The surface that this binder covers on the flagellar basal-body rod protein FlgC is mostly helical and largely hydrophobic, with a few charged and polar side chains mixed in. It is formed by two stretches of the target, one near each end of its chain. The binder is a 64-residue minibinder with three helices.

Target sequence: MPSLMNIFDVAGSAMSAQSERLNVTASNLANADSTTGPDGQPYKAKQVVFAVNPLGGARTASGQQVGGVRVTGVVDDPTPMKTTYDPSNPAANSDGYVTMPNVDPVQEMVNMISASRSYQANVETLNTAKNLMLKTLTIGT

Starting binder: MSEKEKKKIIKKAMKIIDKMVEKIIEGYKTGNPDFKEEVHELRIKLKKLVKKLSNNPDIFKIIF

Predicted starting complex, target first:
């Protein structure tokens, strides 16, 4: 059984991962119509890359690793950019097409809600572990 | 150890636990990276306090 402090480590890593996911999806959503960025290029959506982190080294009876999740990087979303015919647009190429960000605002909003709910669940887990530590100190002394 | 000393150590340990949780939540909310080092230092202080309290190793094992 993992210790109460290991629960802090797992919940904290999950909070970190969901916070990064929130930042990325918020940036994507804010830039869903950014056809001309600071470099003159359309905004490219970002996505987070996750890895399982073997925190604490705790193992189940089957030998499975118990650990958290962390973001290892932020990369460009490989989804193809969209083009729209709009020759009067200053961002249009020589053929009259505008390259648009590869952001789906509805999907980004769903991702934001999901990440926010997961973050809140981990805060509750953290507070539960805190309360159990406090009870352990008061009952066990 | 006197009951007065034991109560002082328990109170200090509880304050450290509250502070750890506060630092973790605030740190991820604001994005300030310094909280991880602060939490590590608080964890070390807590470990020392719990060792002083506990003639019962189960308390230490439950927490750590």
């Amino acid at each position: 059984m993992p210790s109460l402090m290991n629960i802090f480590d797992v919940a904290g890593s999950a909070m970190s991962a969901q916070s990064e996911r929130l930042n990325v999806t918020a940036s994507n959503l804010a830039n869903a119509d950014s056809t001309t960025g600071p470099d003159g290029q359309p905004y490219k959506a970002k996505q987070v890359v996750f890895a399982v982190n073997p925190l604490g080294g705790a193992r189940t009876a089957s030998g499975q690793q118990v650990g958290g999740v962390r973001v290892t990087g932020v990369v460009d979303d490989p989804t193809p950019m969209k083009t729209t015919y709009d020759p009067s647009n200053p961002a249009a190429n020589s053929d009259g097409y505008v390259t648009m960000p590869n952001v789906d605002p509805v999907q980004e909003m769903v991702n934001m809600i999901s990440a926010s709910r997961s973050y809140q669940a981990n805060v509750e887990t953290l507070n539960t572990a805190k309360n159990l530590m406090l009870k352990t100190l008061t009952i066990g002394t | 150890m006197s009951e007065k000393e034991k109560k002082k150590i328990i109170k200090k340990a509880m304050k450290i636990i509250d502070k750890m949780v506060e630092k973790i939540i605030e740190g991820y909310k604001t994005g300030n990276p310094d909280f991880k080092e602060e939490v590590h230092e608080l964890r070390i202080k807590l470990k020392k306090l719990v060792k002083k309290l506990s003639n019962n190793p189960d308390i230490f094992k439950i927490i750590f």

The structures are computed, as is the direction of each shift in binding, and no measurement has confirmed either.

At the start, the binder's first helix lays M14, I17, M20, V21, I24, I25 and Y28 across both stretches. Binder D18 and R43 form salt bridges with target K130 and D9, and the binder's tail, I62 to F64, hydrogen-bonds through its backbone to target S3, L4 and M5. Each mutant is compared with the reference, the best design up to that point.

M14K is favored by the calculation and becomes the reference. The methionine, on the first helix, rests against target L134 and T138, while the lysine touches only L134. Lysine's long carbon stem can cover a leucine while its charged tip stays in water, which may suit this site, but no new contact explains the gain.

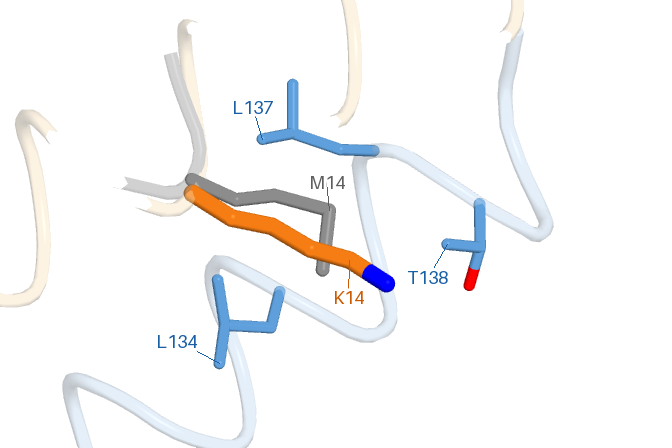
M14K beside target L134, L137 and T138, with the old side chain gray, the new one orange and the target's residues blue. Here and below, any dashes link polar atoms that lie close in one sampled model; the text counts only contacts that most of the models share.

D34Y, on the second helix, leaves the score about where it was and is not kept. Neither aspartate nor tyrosine makes a lasting contact with the target, so the added ring has nothing there to bind.

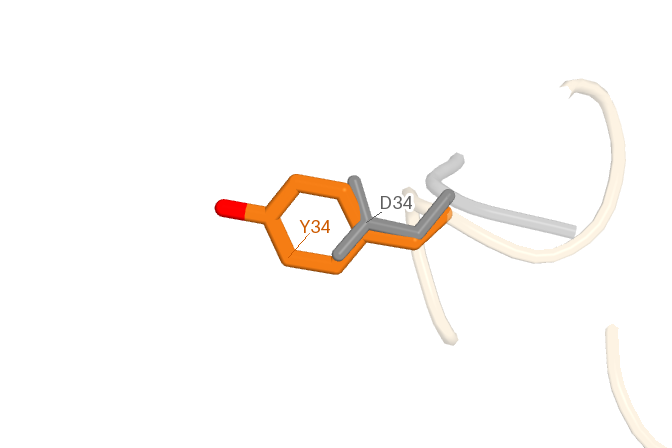
D34Y, with no target residue near enough to be drawn.

With I10M the calculation again shows no preference, and the reference stands. This first-helix isoleucine only grazes target L137, T138 and T141. The more flexible methionine settles against L137, but a firmer touch here apparently adds little.

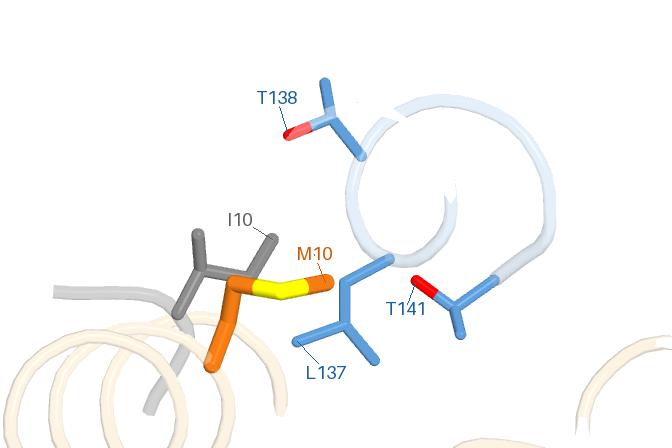
I10M with target L137, T138 and T141.

I63V is inferior by the score and is dropped. On the third helix, the isoleucine fits against target M133, T136 and L137 and shares a backbone hydrogen bond with M5. Valine, one carbon shorter, keeps M133 and T136 but loses both L137 and that bond. Contacts also come and go along the first helix, suggesting that the longer side chain helps seat the binder as a whole.

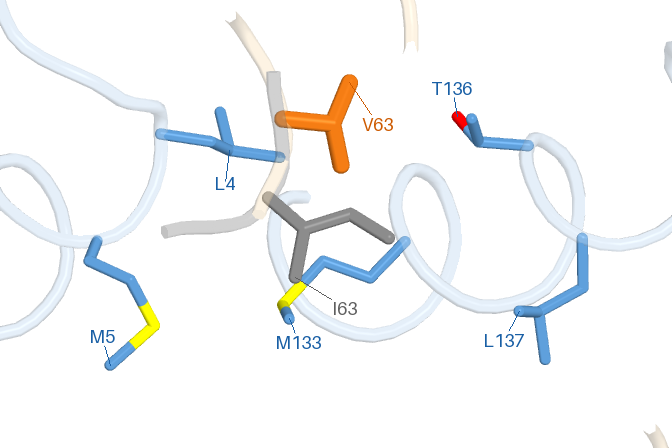
I63V among target L4, M5, M133, T136 and L137.

The calculation disfavors I25W, so isoleucine stays at this first-helix position. It lies on target L126, whereas tryptophan leaves L126 for M15, Y119 and V123. Meanwhile binder Y28 picks up target S13, and binder M20 loses target F8. The bulky ring finds more neighbors, but probably disturbs how the helix sits.

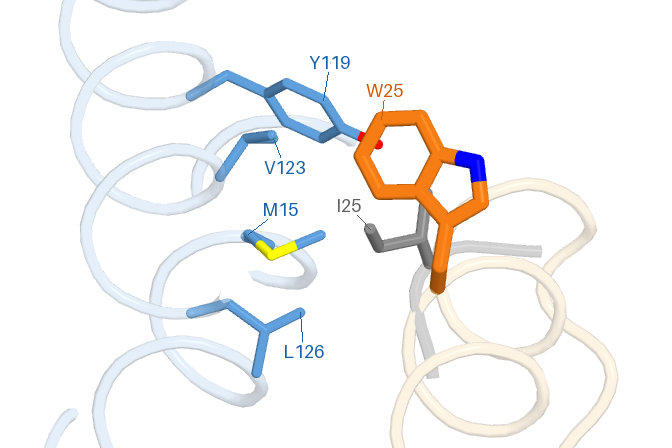
I25W with target M15, Y119, V123 and L126.

I10P also comes out inferior by the score and is discarded. Proline gives up isoleucine's faint contacts, and nearby binder K6 loses its packing and hydrogen bond with target T141. Since methionine is tolerated here, the likely trouble is the backbone: proline lacks the amide hydrogen that a helix uses for its own hydrogen bonds.

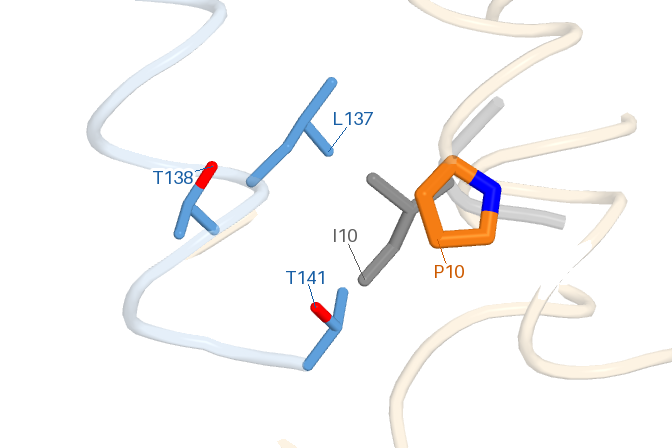
I10P near target L137, T138 and T141.

I25L scores level with the reference and is not adopted. Leucine preserves the contact with target L126 and adds V123. Taken with the tryptophan mutant, this suggests that the site suits a medium-sized aliphatic group that stays on L126.

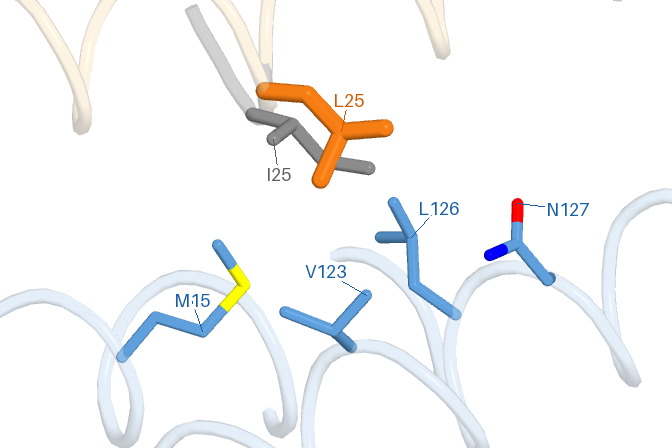
I25L with target M15, V123, L126 and N127.

I62E is disfavored by the calculation and set aside. The isoleucine, on the third helix, leans on target L4 and T136. Glutamate retains T136 and the backbone hydrogen bond with L4, but no longer packs against that leucine. A negative charge beside a hydrophobic group, with no salt bridge to compensate, is a plausible cost.

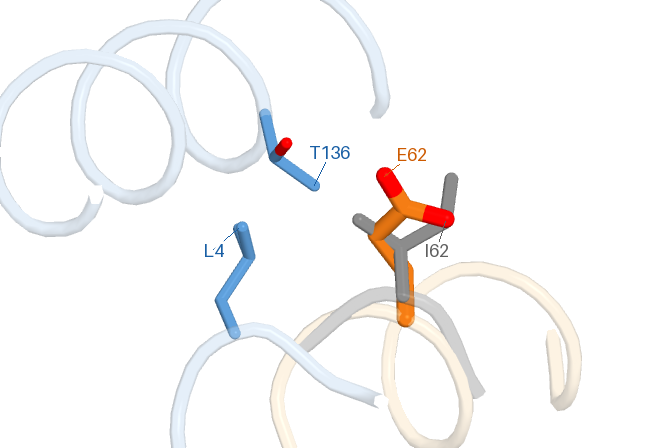
I62E beside target L4 and T136.

L46A is far inferior by the score, and leucine is retained. This second-helix residue only brushes target M5, and alanine makes no steady contact. Elsewhere, binder K14 gains a hydrogen bond to target T138, while binder K6 loses its bond to T141 and binder I17 parts from K130. So little direct contact hardly explains so large a drop. Perhaps the leucine fills the binder's own core and holds its helices in place.

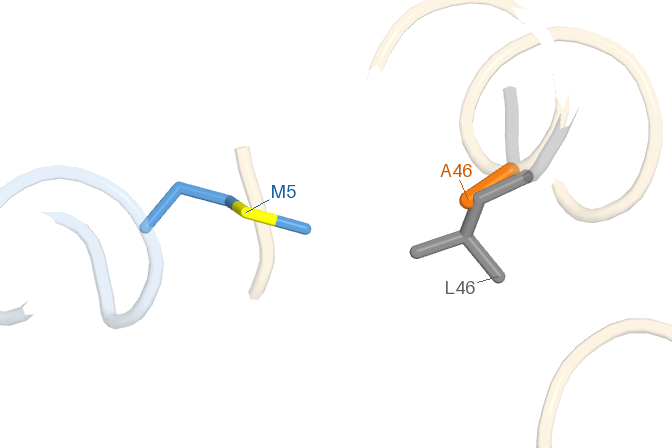
L46A near target M5.

M20I proves superior by the score and joins M14K in the reference. On the first helix, methionine reaches target M5 and F8, while isoleucine in this model touches only M5. Binder Y28 gains target S13, and binder I24 loses target L126. These contacts do not account for the improvement, though a compact, less flexible side chain may fit this hydrophobic spot at lower cost.

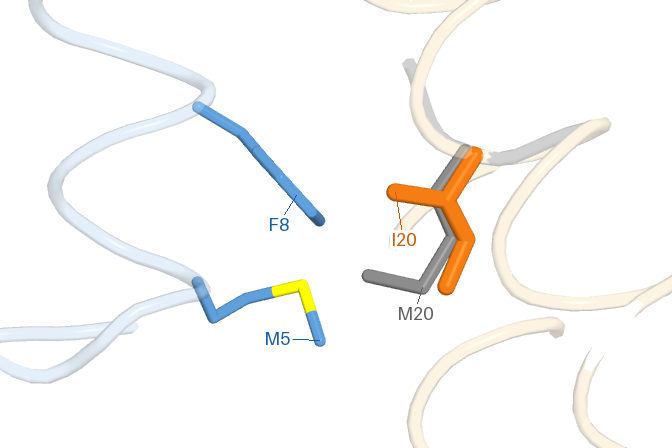
M20I with target M5 and F8, the old binder laid onto the new pose.

The calculation favors Y28T, which is carried forward with the two earlier changes. In the reference, this first-helix tyrosine lies against target D9, G12 and S13, with a backbone hydrogen bond to S16. Threonine instead packs against M15 and S16, hydrogen-bonds to Y119 and makes a backbone hydrogen bond to S19. Binder I24 now meets target M15 and L126, and binder R43 regains its salt bridge with target D9. A small polar residue seems to let the helix settle more closely while supplying a partner for the target's polar groups.

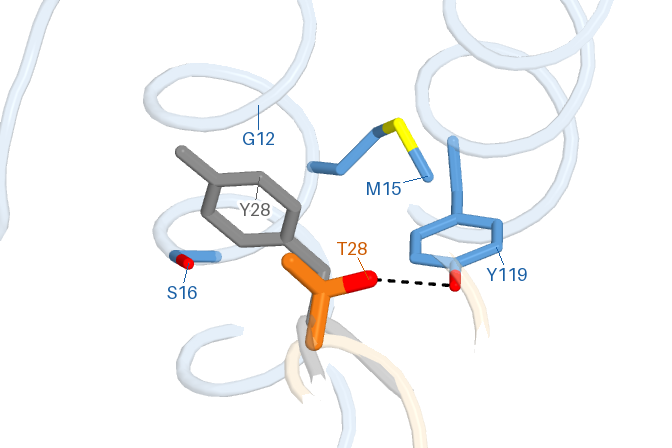
Y28T with target G12, M15, S16 and Y119, the old binder laid onto the new pose.

S54T makes no appreciable difference to the score and is left out. The serine sits in a loop with no stable target contact, whereas threonine, with its extra methyl, touches target T141. Binder V50 also reaches target L137, but the salt bridge from binder R43 to target D9 disappears, so gains and losses may cancel.

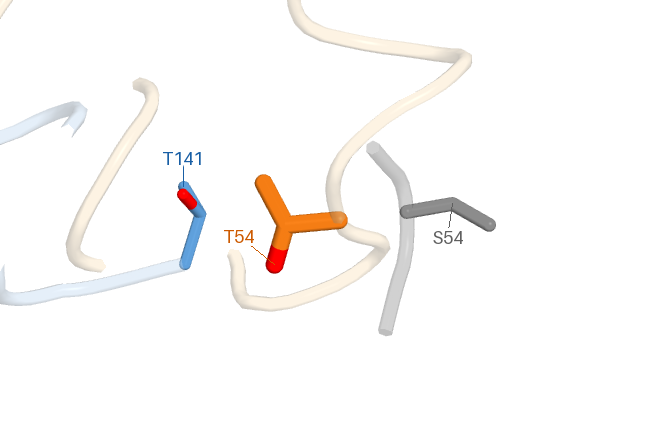
S54T beside target T141.

For I62L the calculation is indifferent, and isoleucine remains. Leucine reproduces both the packing on target L4 and T136 and the backbone hydrogen bond with L4, although neighboring binder I63 slips off target L137. The exact branching at position 62 seems unimportant.

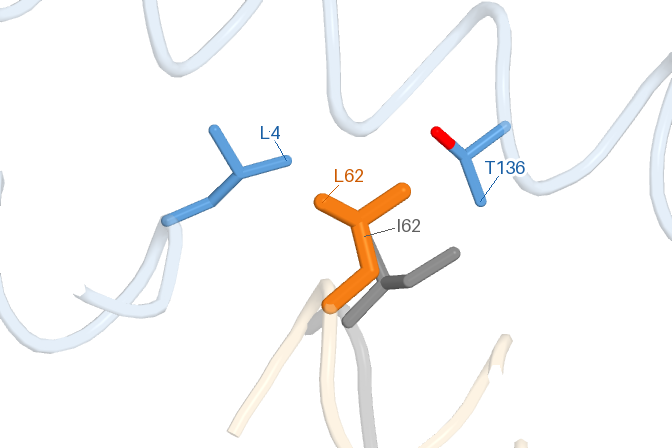
I62L beside target L4 and T136.

D18Y is neither superior nor inferior by the score, so the reference is unchanged. The first-helix aspartate forms a salt bridge with target K130. Tyrosine trades it for packing against K130 and L134, apparently an even exchange.

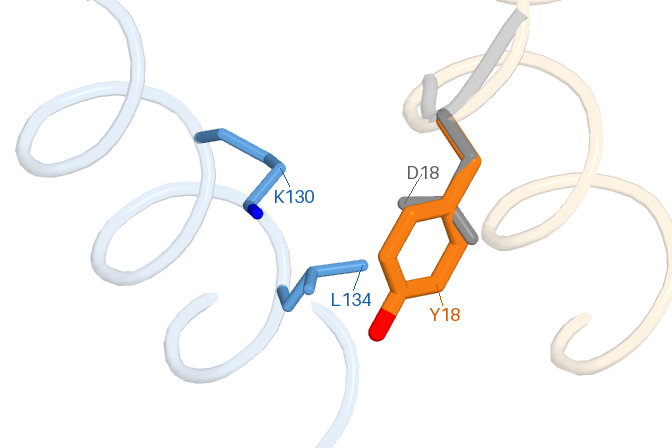
D18Y with target K130 and L134.

I62Q roughly ties with the reference and is not taken up. Glutamine keeps the backbone hydrogen bond with target L4 but packs against neither L4 nor T136. Lost packing alone is therefore a poor explanation for the glutamate result. Charge is the likelier cause, although glutamate was tried in an earlier reference.

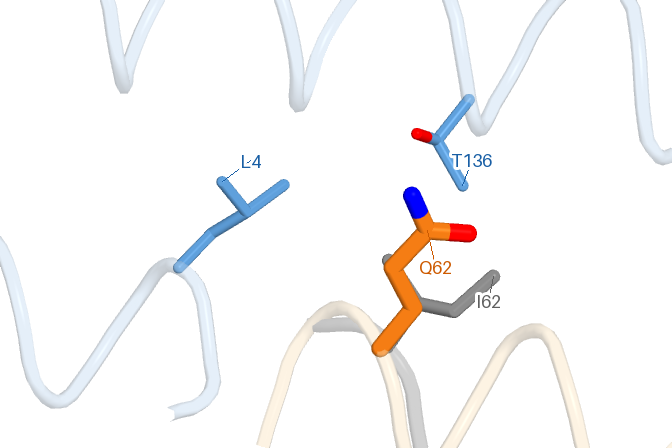
I62Q beside target L4 and T136.

D18F is neutral in the calculation, and aspartate stays. Phenylalanine gives up the salt bridge with target K130 and rests on L134 alone. As with tyrosine, the ion pair appears replaceable by an aromatic contact, without a net gain.

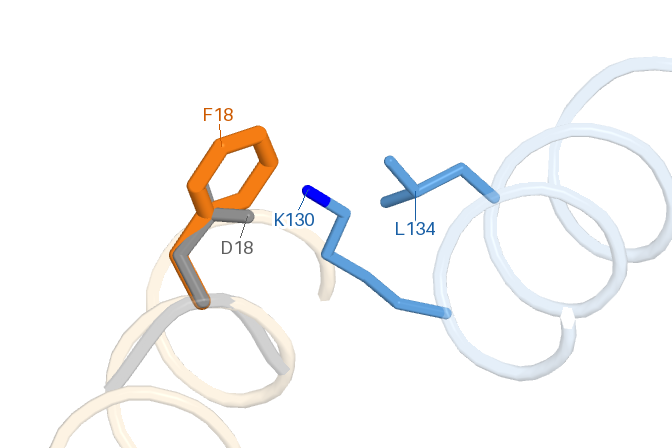
D18F with target K130 and L134.

The best design overall carries M14K, M20I and Y28T. It is far superior to the starting binder by the score, and its interface is predicted with confidence.

Final binder: MSEKEKKKIIKKAKKIIDKIVEKIIEGTKTGNPDFKEEVHELRIKLKKLVKKLSNNPDIFKIIF

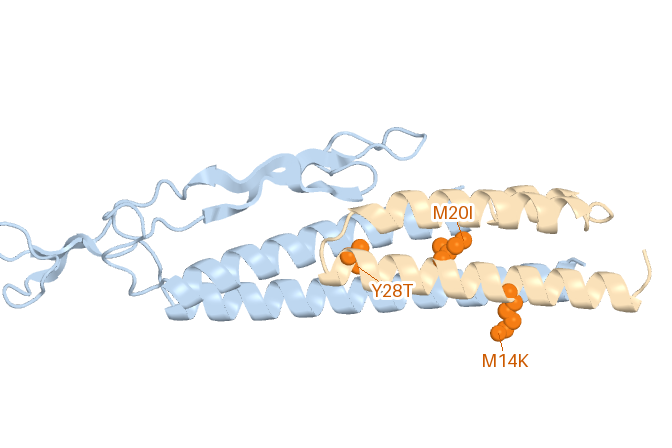
The whole final complex, with the target pale blue, the binder pale orange and the side chains that differ from the start as orange spheres.

For this target, the predictions favor a helix with medium-sized aliphatic side chains at binder positions 17, 20, 21, 24 and 25, covering target F8, M15, L126, K130, M133, L134 and L137. Of these, only 20 and 25 were varied. Isoleucine is preferred over methionine at 20, where it lies on F8 in the final model, and isoleucine or leucine serves at 25. Flanking this row, the calculation prefers lysine at 14, over target L134, and a small polar threonine at 28, toward target S19 and Y119.

The tail supplies a second hold through backbone hydrogen bonds to target S3, L4 and M5, with isoleucine favored over valine at binder position 63. Position 62 accepts isoleucine, leucine or glutamine, and position 18 accepts aspartate or an aromatic ring. Extra contact from positions 10 and 54 brings no predicted gain.

The changes to avoid, by the calculation, are proline at 10, tryptophan at 25, glutamate at 62, valine at 63 and, above all, alanine in place of binder L46, which matters despite scarcely meeting the target.